Sequence edits to a minibinder against a bacterial deaminase-reductase domain protein

The target was a bifunctional deaminase-reductase C-terminal domain-containing protein from the Terrabacteria group.

Target sequence: MSKVIIDITMSLDGFVTGPNDGPGNGLGDGGKVLHEWVYHPTPDDLKLLVEEPQQRLGSCVLGRRTFDIANTAWGDQPPFGPSTVFVLTHRPHDTLERGPTTFVFVTDGLHRALALARASAAGKDVMLMGADVSQQALKAGLVDELEIHVAPLLLGAGRPLFAHIGGPVPLERLRVIPTPAATHLRYRVVKAGDTSQGAPHV

Starting binder sequence: SKEELLNNFWFYVSFIIGGEANKKIRELMKEDAKKAKEKGEKDPSFVKLSKENIEKLDEEEKKLYKVFMKVYDKEMNK

Here is the predicted structure of the unmutated complex.
């Protein structure tokens, strides 16, 4: 069954970028250090960077701001992938083809974007990319799993991943993989009314 | 396929670290692939960067290219 997954790198204090992120400064001030695990991967880092995304990634949903930043950085030569990417936005835009990747702009809300993304994923998973879409999906109870890569870094400011989510969200730990440049955390999101998740507390 | 695996590598990496980090690598790979095709080489789709084009990369770009080549070499040895 397809899962909706947040897969993102953050600082220990919960920021996915430093301050002043935007076009030409996509990771914000000081944010490049978050991604040391990508530049000097151990075999365990490569499992999270290469092996698992290849098996799991069927489609993506991202916010318009994240798309605009990435599109500026890509120019005419975006990275090539086989999947359709859905862009959640209020502003209509024609479907955009960049190499093997198709960008579809969805103006009728997150539920619709996720429905389209699941249909496109062909039994693989839907990855949410960006803090804004992740926060909306958590608040709406639409996230199944977290795959969080925690860098050993305190940024002190920036774009928070887990702000504005509407309240506490209980999690079940599925996996922890520590490496020198990241702690890779996998959690299942516990949905309200889910009584199949384990024994009740006494 | 191996091509799909390697294309997904650059796609996923671009969304994780930002597409600007690998832009010059992708441009130079396309340039070297065109040169290889013009010379009649059999499979120019994922041509390794020439020594000349590797030297055009800054230090961060070289690190990322080395990670890509580690992944690529692993797939070519299966």
């Amino acid at each position: 069954m397809s899962k909706v997954i947040i897969d993102i790198t953050m600082s220990l204090d919960g920021f996915v970028t430093g301050p002043n992120d935007g076009p030409g400064n996509g990771l914000g001030d000081g944010g490049k250090v978050l991604h040391e695990w990508v530049y000097h991967p151990t075999p365990d880092d490569l499992k999270l960077l290469v092996e698992e995304p290849q098996q799991r990634l069927g489609s993506c949903v991202l916010g318009r701001r994240t798309f605009d930043i990435a599109n500026t950085a890509w120019g005419d030569q975006p990275p090539f992938g086989p999947s359709t990417v859905f862009v959640l936005t209020h502003r209509p835009h024609d479907t955009l083809e960049r190499g093997p990747t198709t960008f579809v702009f969805v103006t009728d809300g997150l539920h619709r974007a996720l429905a389209l993304a699941r249909a496109s994923a062909a039994g693989k998973d839907v990855m949410l990319m960006g803090a804004d879409v992740s926060q909306q999906a958590l608040k709406a109870g639409l996230v199944d799993e977290l795959e969080i890569h925690v860098a050993p870094l305190l940024l002190g400011a920036g774009r928070p991943l887990f702000a504005h989510i509407g309240g506490p969200v209980p999690l079940e730990r599925l996996r922890v993989i520590p490496t020198p440049a990241a702690t890779h955390l996998r959690y299942r999101v516990v949905k309200a009314g889910d009584t199949s998740q384990g024994a009740p507390h006494v | 396929s191996k091509e799909e695996l390697l294309n997904n590598f650059w796609f996923y990496v671009s969304f994780i670290i930002g597409g600007e980090a690998n832009k010059k690598i992708r441009e130079l790979m396309k340039e070297d692939a065109k040169k290889a095709k013009e010379k009649g080489e059999k499979d120019p789709s994922f041509v390794k960067l020439s020594k000349e084009n590797i030297e055009k990369l800054d230090e961060e770009e070289k690190k990322l290219y080395k990670v890509f080549m580690k992944v690529y070499d692993k797939e070519m040895n299966k």

All structures, and the effect of every edit, were predicted by computer rather than measured.

The first round combined G19A, in the binder's second helix, with E60D, in its fourth, and ranked better than the starting design. G19 had only grazed the target's A73 and W74, whereas the added methyl group rested against A70 and W74. The shorter acid at position 60 turned a marginal contact into packing against the target's K32 and Y39, with a salt bridge to K32. Either gain could have helped, and this design became the template, the running best on which later edits were made.

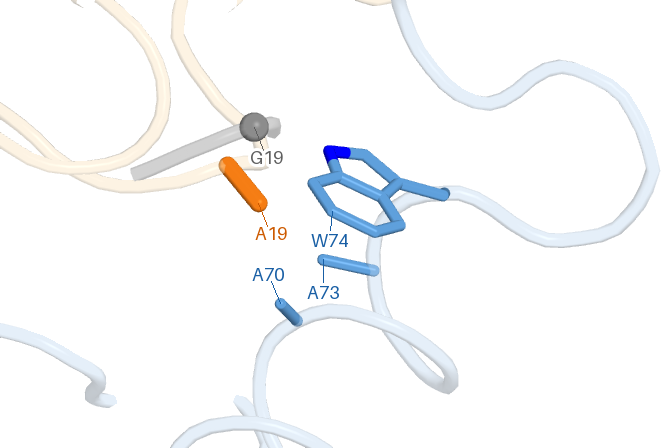
G19A beside the target's A70, A73 and W74, with the old side chain in gray, the new one in orange and target residues in blue. The close-ups each come from a single predicted structure, whose polar contacts are dashed; the text goes by what most predictions agree on, which may be fewer bonds.

Next came F11L and A21L, which ranked far lower. In the first helix, F11 had lain against a largely nonpolar patch formed by the target's L57, C60, F80, G81, P82 and V85. The smaller leucine reached only W74 and V85, while position 21 remained barely in touch with the target's Y39. Poorer filling of the patch was a possible cause, but an effect of A21L could not be excluded.

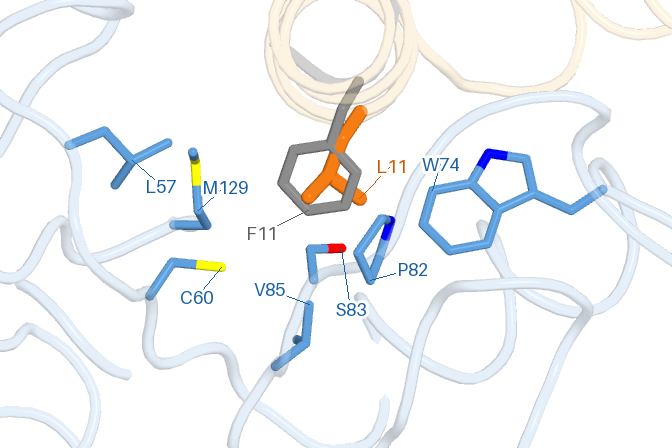
F11L among the target's L57, C60, W74, P82, V85 and M129.

With E20A, D60N and K70M, the design ranked far worse, and no reliable binding arrangement was predicted. In the template, E20 had leaned on the target's A73, and K70 had brushed L46. Asparagine at position 60 removed the charge that paired with the target's K32, a plausible cost, though the three edits could not be separated.

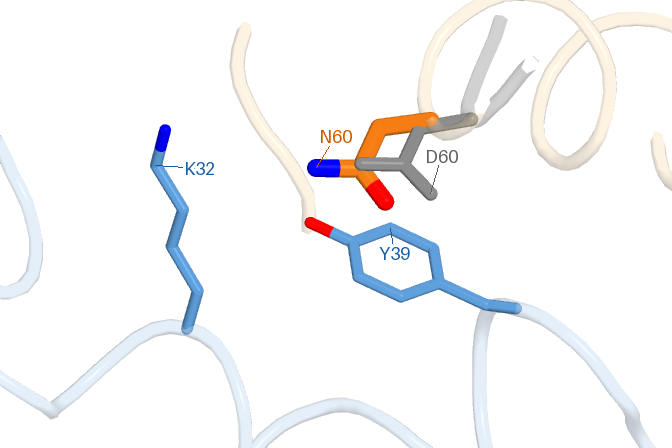
D60N near the target's K32 and Y39.

Round four introduced I16W, A19I and L64Y. It ranked far below the template and gave no dependable model of the complex. I16 had made a backbone hydrogen bond to the target's H35, while A19 had packed against A70 and W74, and L64 against Y39. Each replacement was bulkier, so crowding may have been responsible.

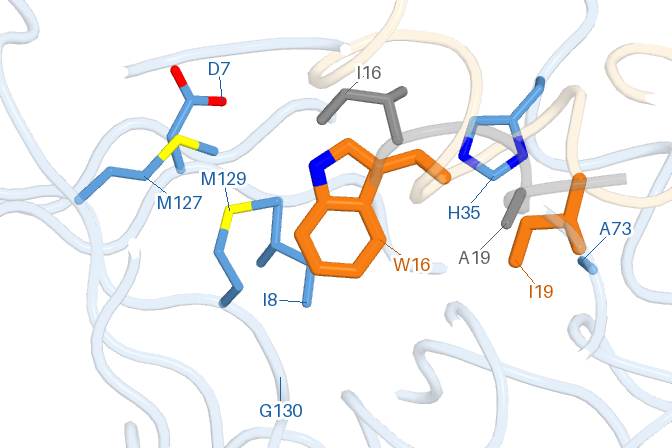
I16W and A19I, with the target's D7, H35, A73, M127 and M129.

The pair I16R and K63A ranked higher. Arginine, in the first helix, kept the backbone bond to the target's H35, packed against W37 and L49, and formed a salt bridge with D7. Its long aliphatic stem and charged tip appeared to suit a site with both nonpolar and acidic groups. The binder's Y12 meanwhile gave up its hydrogen bond to D7, and A63 still met the target's Y39, as lysine had. The contacts pointed to arginine as the likelier contributor, and both edits entered the template.

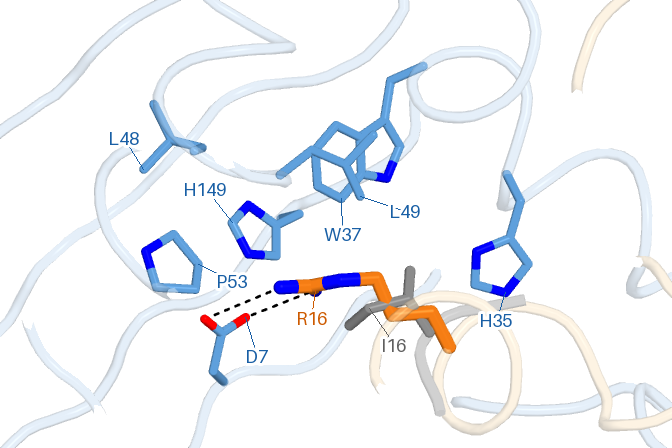
I16R among the target's D7, H35, W37 and L49.

F11Y and L64S together ranked far worse, leaving the binder's placement uncertain. Tyrosine added a hydroxyl to a ring that had sat in the target's nonpolar patch around C60, F80 and V85, and serine removed the leucine that had packed against Y39. Burying a polar group or losing that packing could each have been costly.

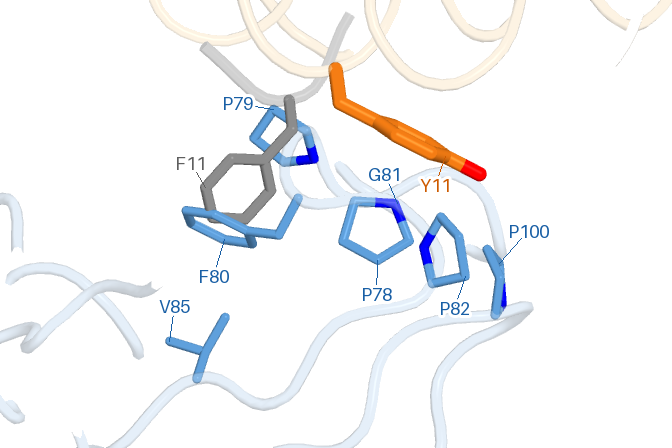
F11Y near the target's F80, G81, P82 and V85.

In round seven, F11L was paired with E20Y, and the ranking stayed about the same. L11 retained only the target's F80, but Y20 lay against T72 as well as A73. The binder's Y12 shifted from the target's L57 and M127 to L49 and V50, and hydrogen-bonded to the backbone of Q54. These gains may have offset the smaller side chain. Leucine at position 11 was thus tolerated in this setting, which cautioned against blaming it alone for round two. Neither edit was kept.

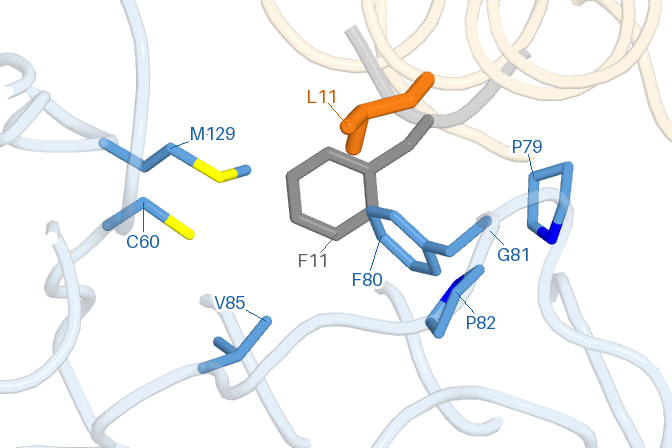
F11L with the target's C60, F80, G81, P82, V85 and M129.

A design carrying F11D and R16D ranked far lower. D11 touched the target's P79 and F80 and hydrogen-bonded to the backbone of G81, but lost the contacts with C60, V85 and M129. D16 made no lasting contact, forfeiting both the salt bridge to the target's D7 and the bond to H35. Short acids seemed ill suited to a nonpolar patch and to a site that already held a negative charge.

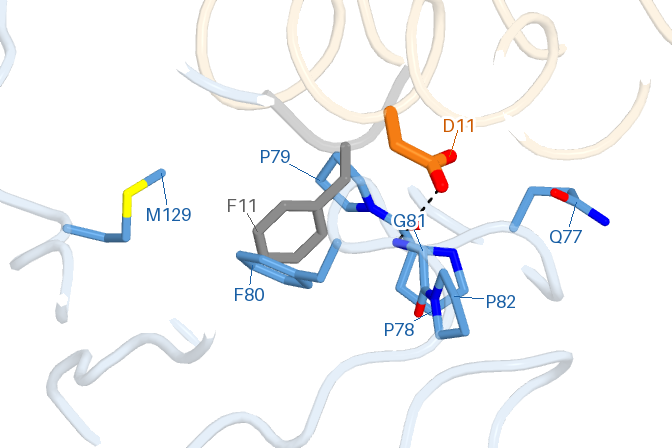
F11D beside the target's P79, F80, G81, P82 and M129.

The ninth round, with Y12L, F15M and I25V, ranked better. Y12 had packed against the target's L57 and M127, whereas leucine settled on V50 and P53. F15 had reached L62, T66, A70, W74 and M129, whereas methionine lay against M127 and M129. Position 25 had no stable contact before or after. The binder's F11 gained the target's L57 and R16 gained V38, although some contacts were lost, including F11 with V85. Replacing two rings with more flexible side chains may have let the first helix seat more comfortably. All three edits were carried into the template.

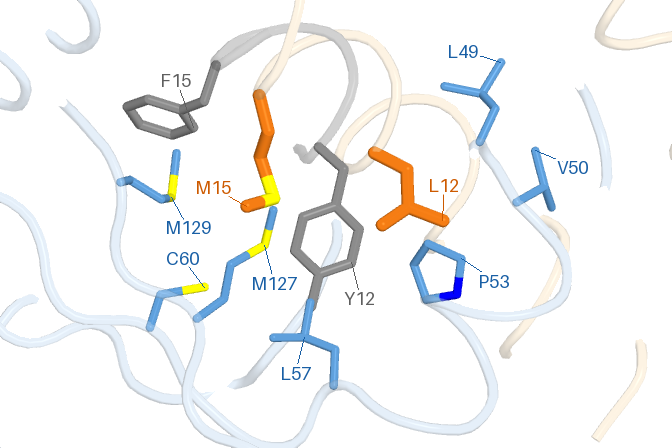
F15M and Y12L among the target's V50, P53, L57, M127 and M129.

L5F and L6I, early in the first helix, left the ranking essentially unchanged. Phenylalanine packed against the target's Q54 as leucine had, and position 6 stayed clear of the target. The larger ring found no new partner, and the template was retained.

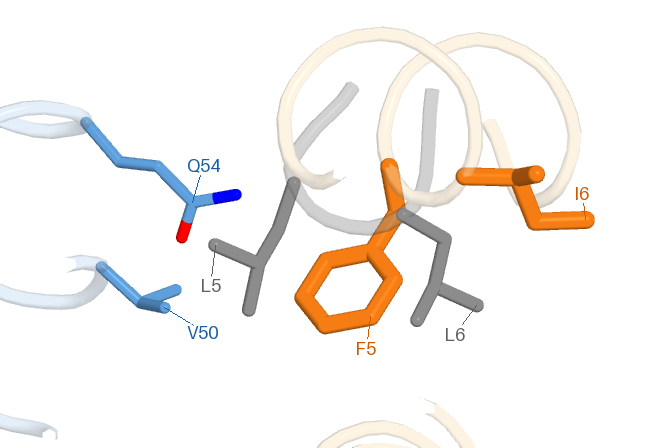
L5F and L6I, with the target's V50 and Q54.

K23R and K74S also ranked about level with the template and were not adopted. R23 only skimmed the target's T72, A73 and G75, much as lysine had skimmed A73. Serine lost the salt bridge from position 74 to the target's E51, suggesting that this pairing was dispensable.

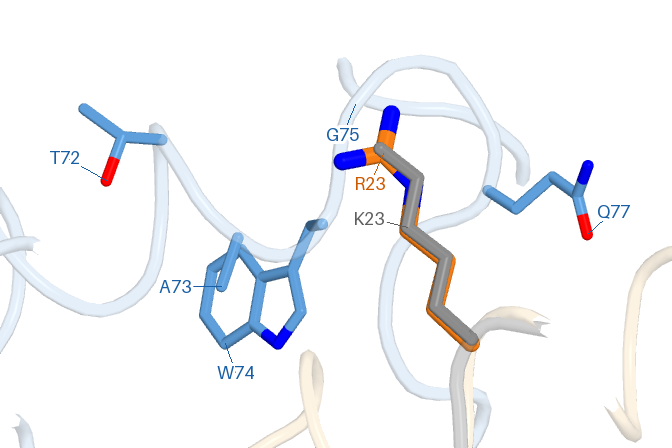
K23R near the target's T72, A73 and G75.

Round twelve made the edits L12V and R16T and ranked worse. Valine met the target's L49 instead of V50 and P53. Threonine preserved the backbone bond to H35 and the contact with L49, but lost D7, W37 and V38. Both replacements were shorter and beta-branched, and probably lacked the reach of the residues they replaced.

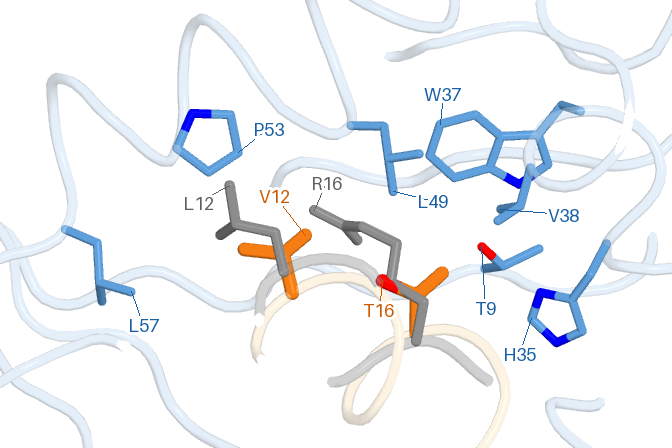
R16T and L12V among the target's H35, W37, V38, L49 and P53.

The combination of R16L, A19N and R26A ranked far worse. Leucine held on to the target's H35 and W37 but could not form a salt bridge with D7. N19 exchanged packing against the target's W74 for a hydrogen bond to Y39, and A26 lost a faint contact with Q77. The binder's F11, L12 and M15 each lost a partner too. The result was consistent with a role for the arginine at position 16, without isolating it.

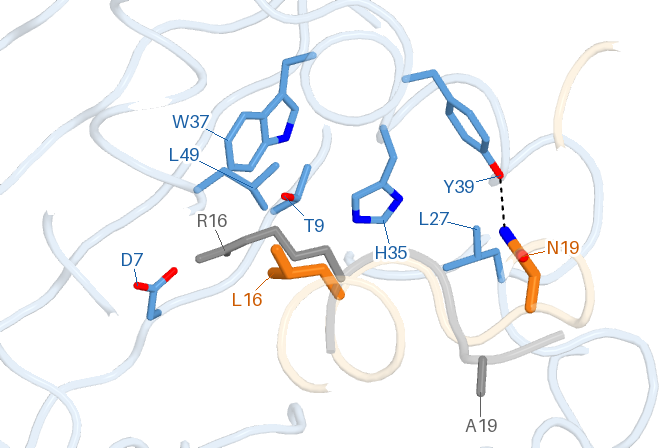
R16L and A19N, with the target's D7, H35, W37, Y39 and L49.

With E20D, E27L and K70N, the design ranked neither clearly higher nor lower, and the template stood. D20 rested more closely on the target's A73, L27 lost a glancing contact with Q77, and N70 brushed L46 as lysine had. All three positions lay at the margin of the interface, which probably explained their tolerance.

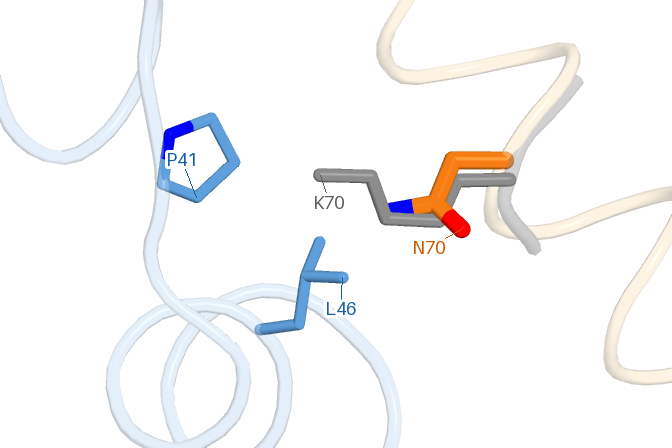
K70N near the target's P41 and L46.

Round fifteen brought together N8D, K23R and D60E and ranked about the same. D8 added a hydrogen bond to its packing against the target's Q54, and R23 bonded to the backbone of T72, with no net benefit. E60 kept the salt bridge to the target's K32 and the packing against Y39, so either acid appeared able to serve there. These edits were not retained.

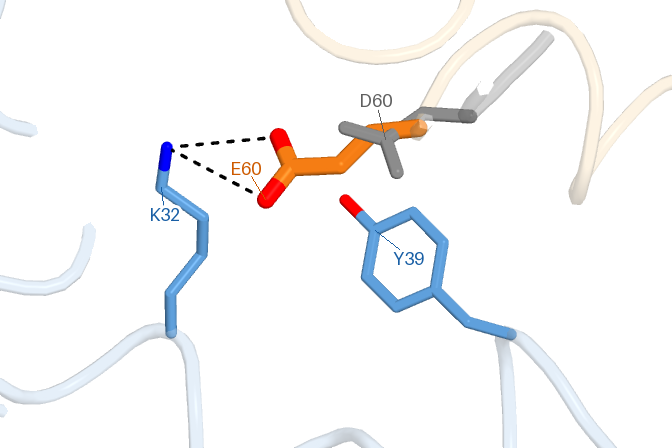
D60E beside the target's K32 and Y39.

The best design overall was the template from round nine, which carried Y12L, F15M, I16R, G19A, I25V, E60D and K63A. It ranked far better than the start, and its interface was predicted with confidence.

Final binder sequence: SKEELLNNFWFLVSMRIGAEANKKVRELMKEDAKKAKEKGEKDPSFVKLSKENIEKLDEDEKALYKVFMKVYDKEMNK

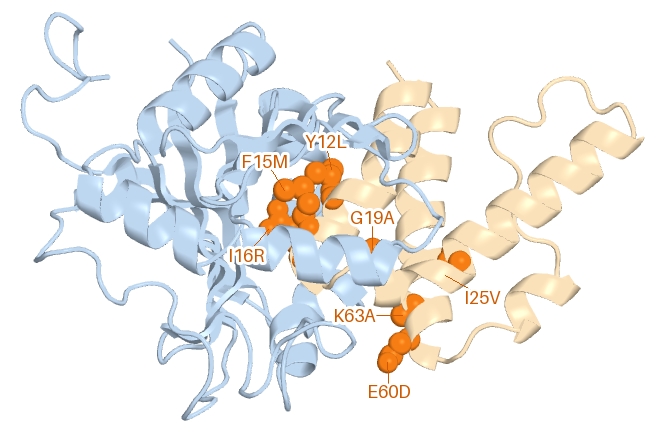
The whole final complex, with the target in pale blue, the binder in pale orange and side chains that differ from the start as orange spheres.

Although most edits were judged only in combination, the predictions favored a binder whose first helix carried much of the interface. They favored phenylalanine at position 11 for the target's patch around L57, C60 and F80, with leucine tolerated in one setting. Flexible nonpolar side chains suited the next sites, with L12 against the target's V50 and P53, and M15 against M127 and M129. At position 16 the preference was for arginine, which could pack against the target's W37, V38 and L49 while pairing with D7. A small alanine at position 19 fitted against the target's W74. The fourth helix contributed an acid at position 60 for the target's K32, and nonpolar A63 and L64 joined the first helix's I17 around Y39.

Binder positions 5, 6, 20, 23, 27, 70 and 74 appeared more permissive, and extra hydrogen bonds at the edges brought no clear predicted gain. The changes to avoid, each seen only alongside other edits in lower-ranking designs, were tyrosine or aspartate at 11, valine at 12, shorter or aromatic replacements at 16, residues larger than alanine at 19, loss of the charge at 60, and tyrosine or serine at 64.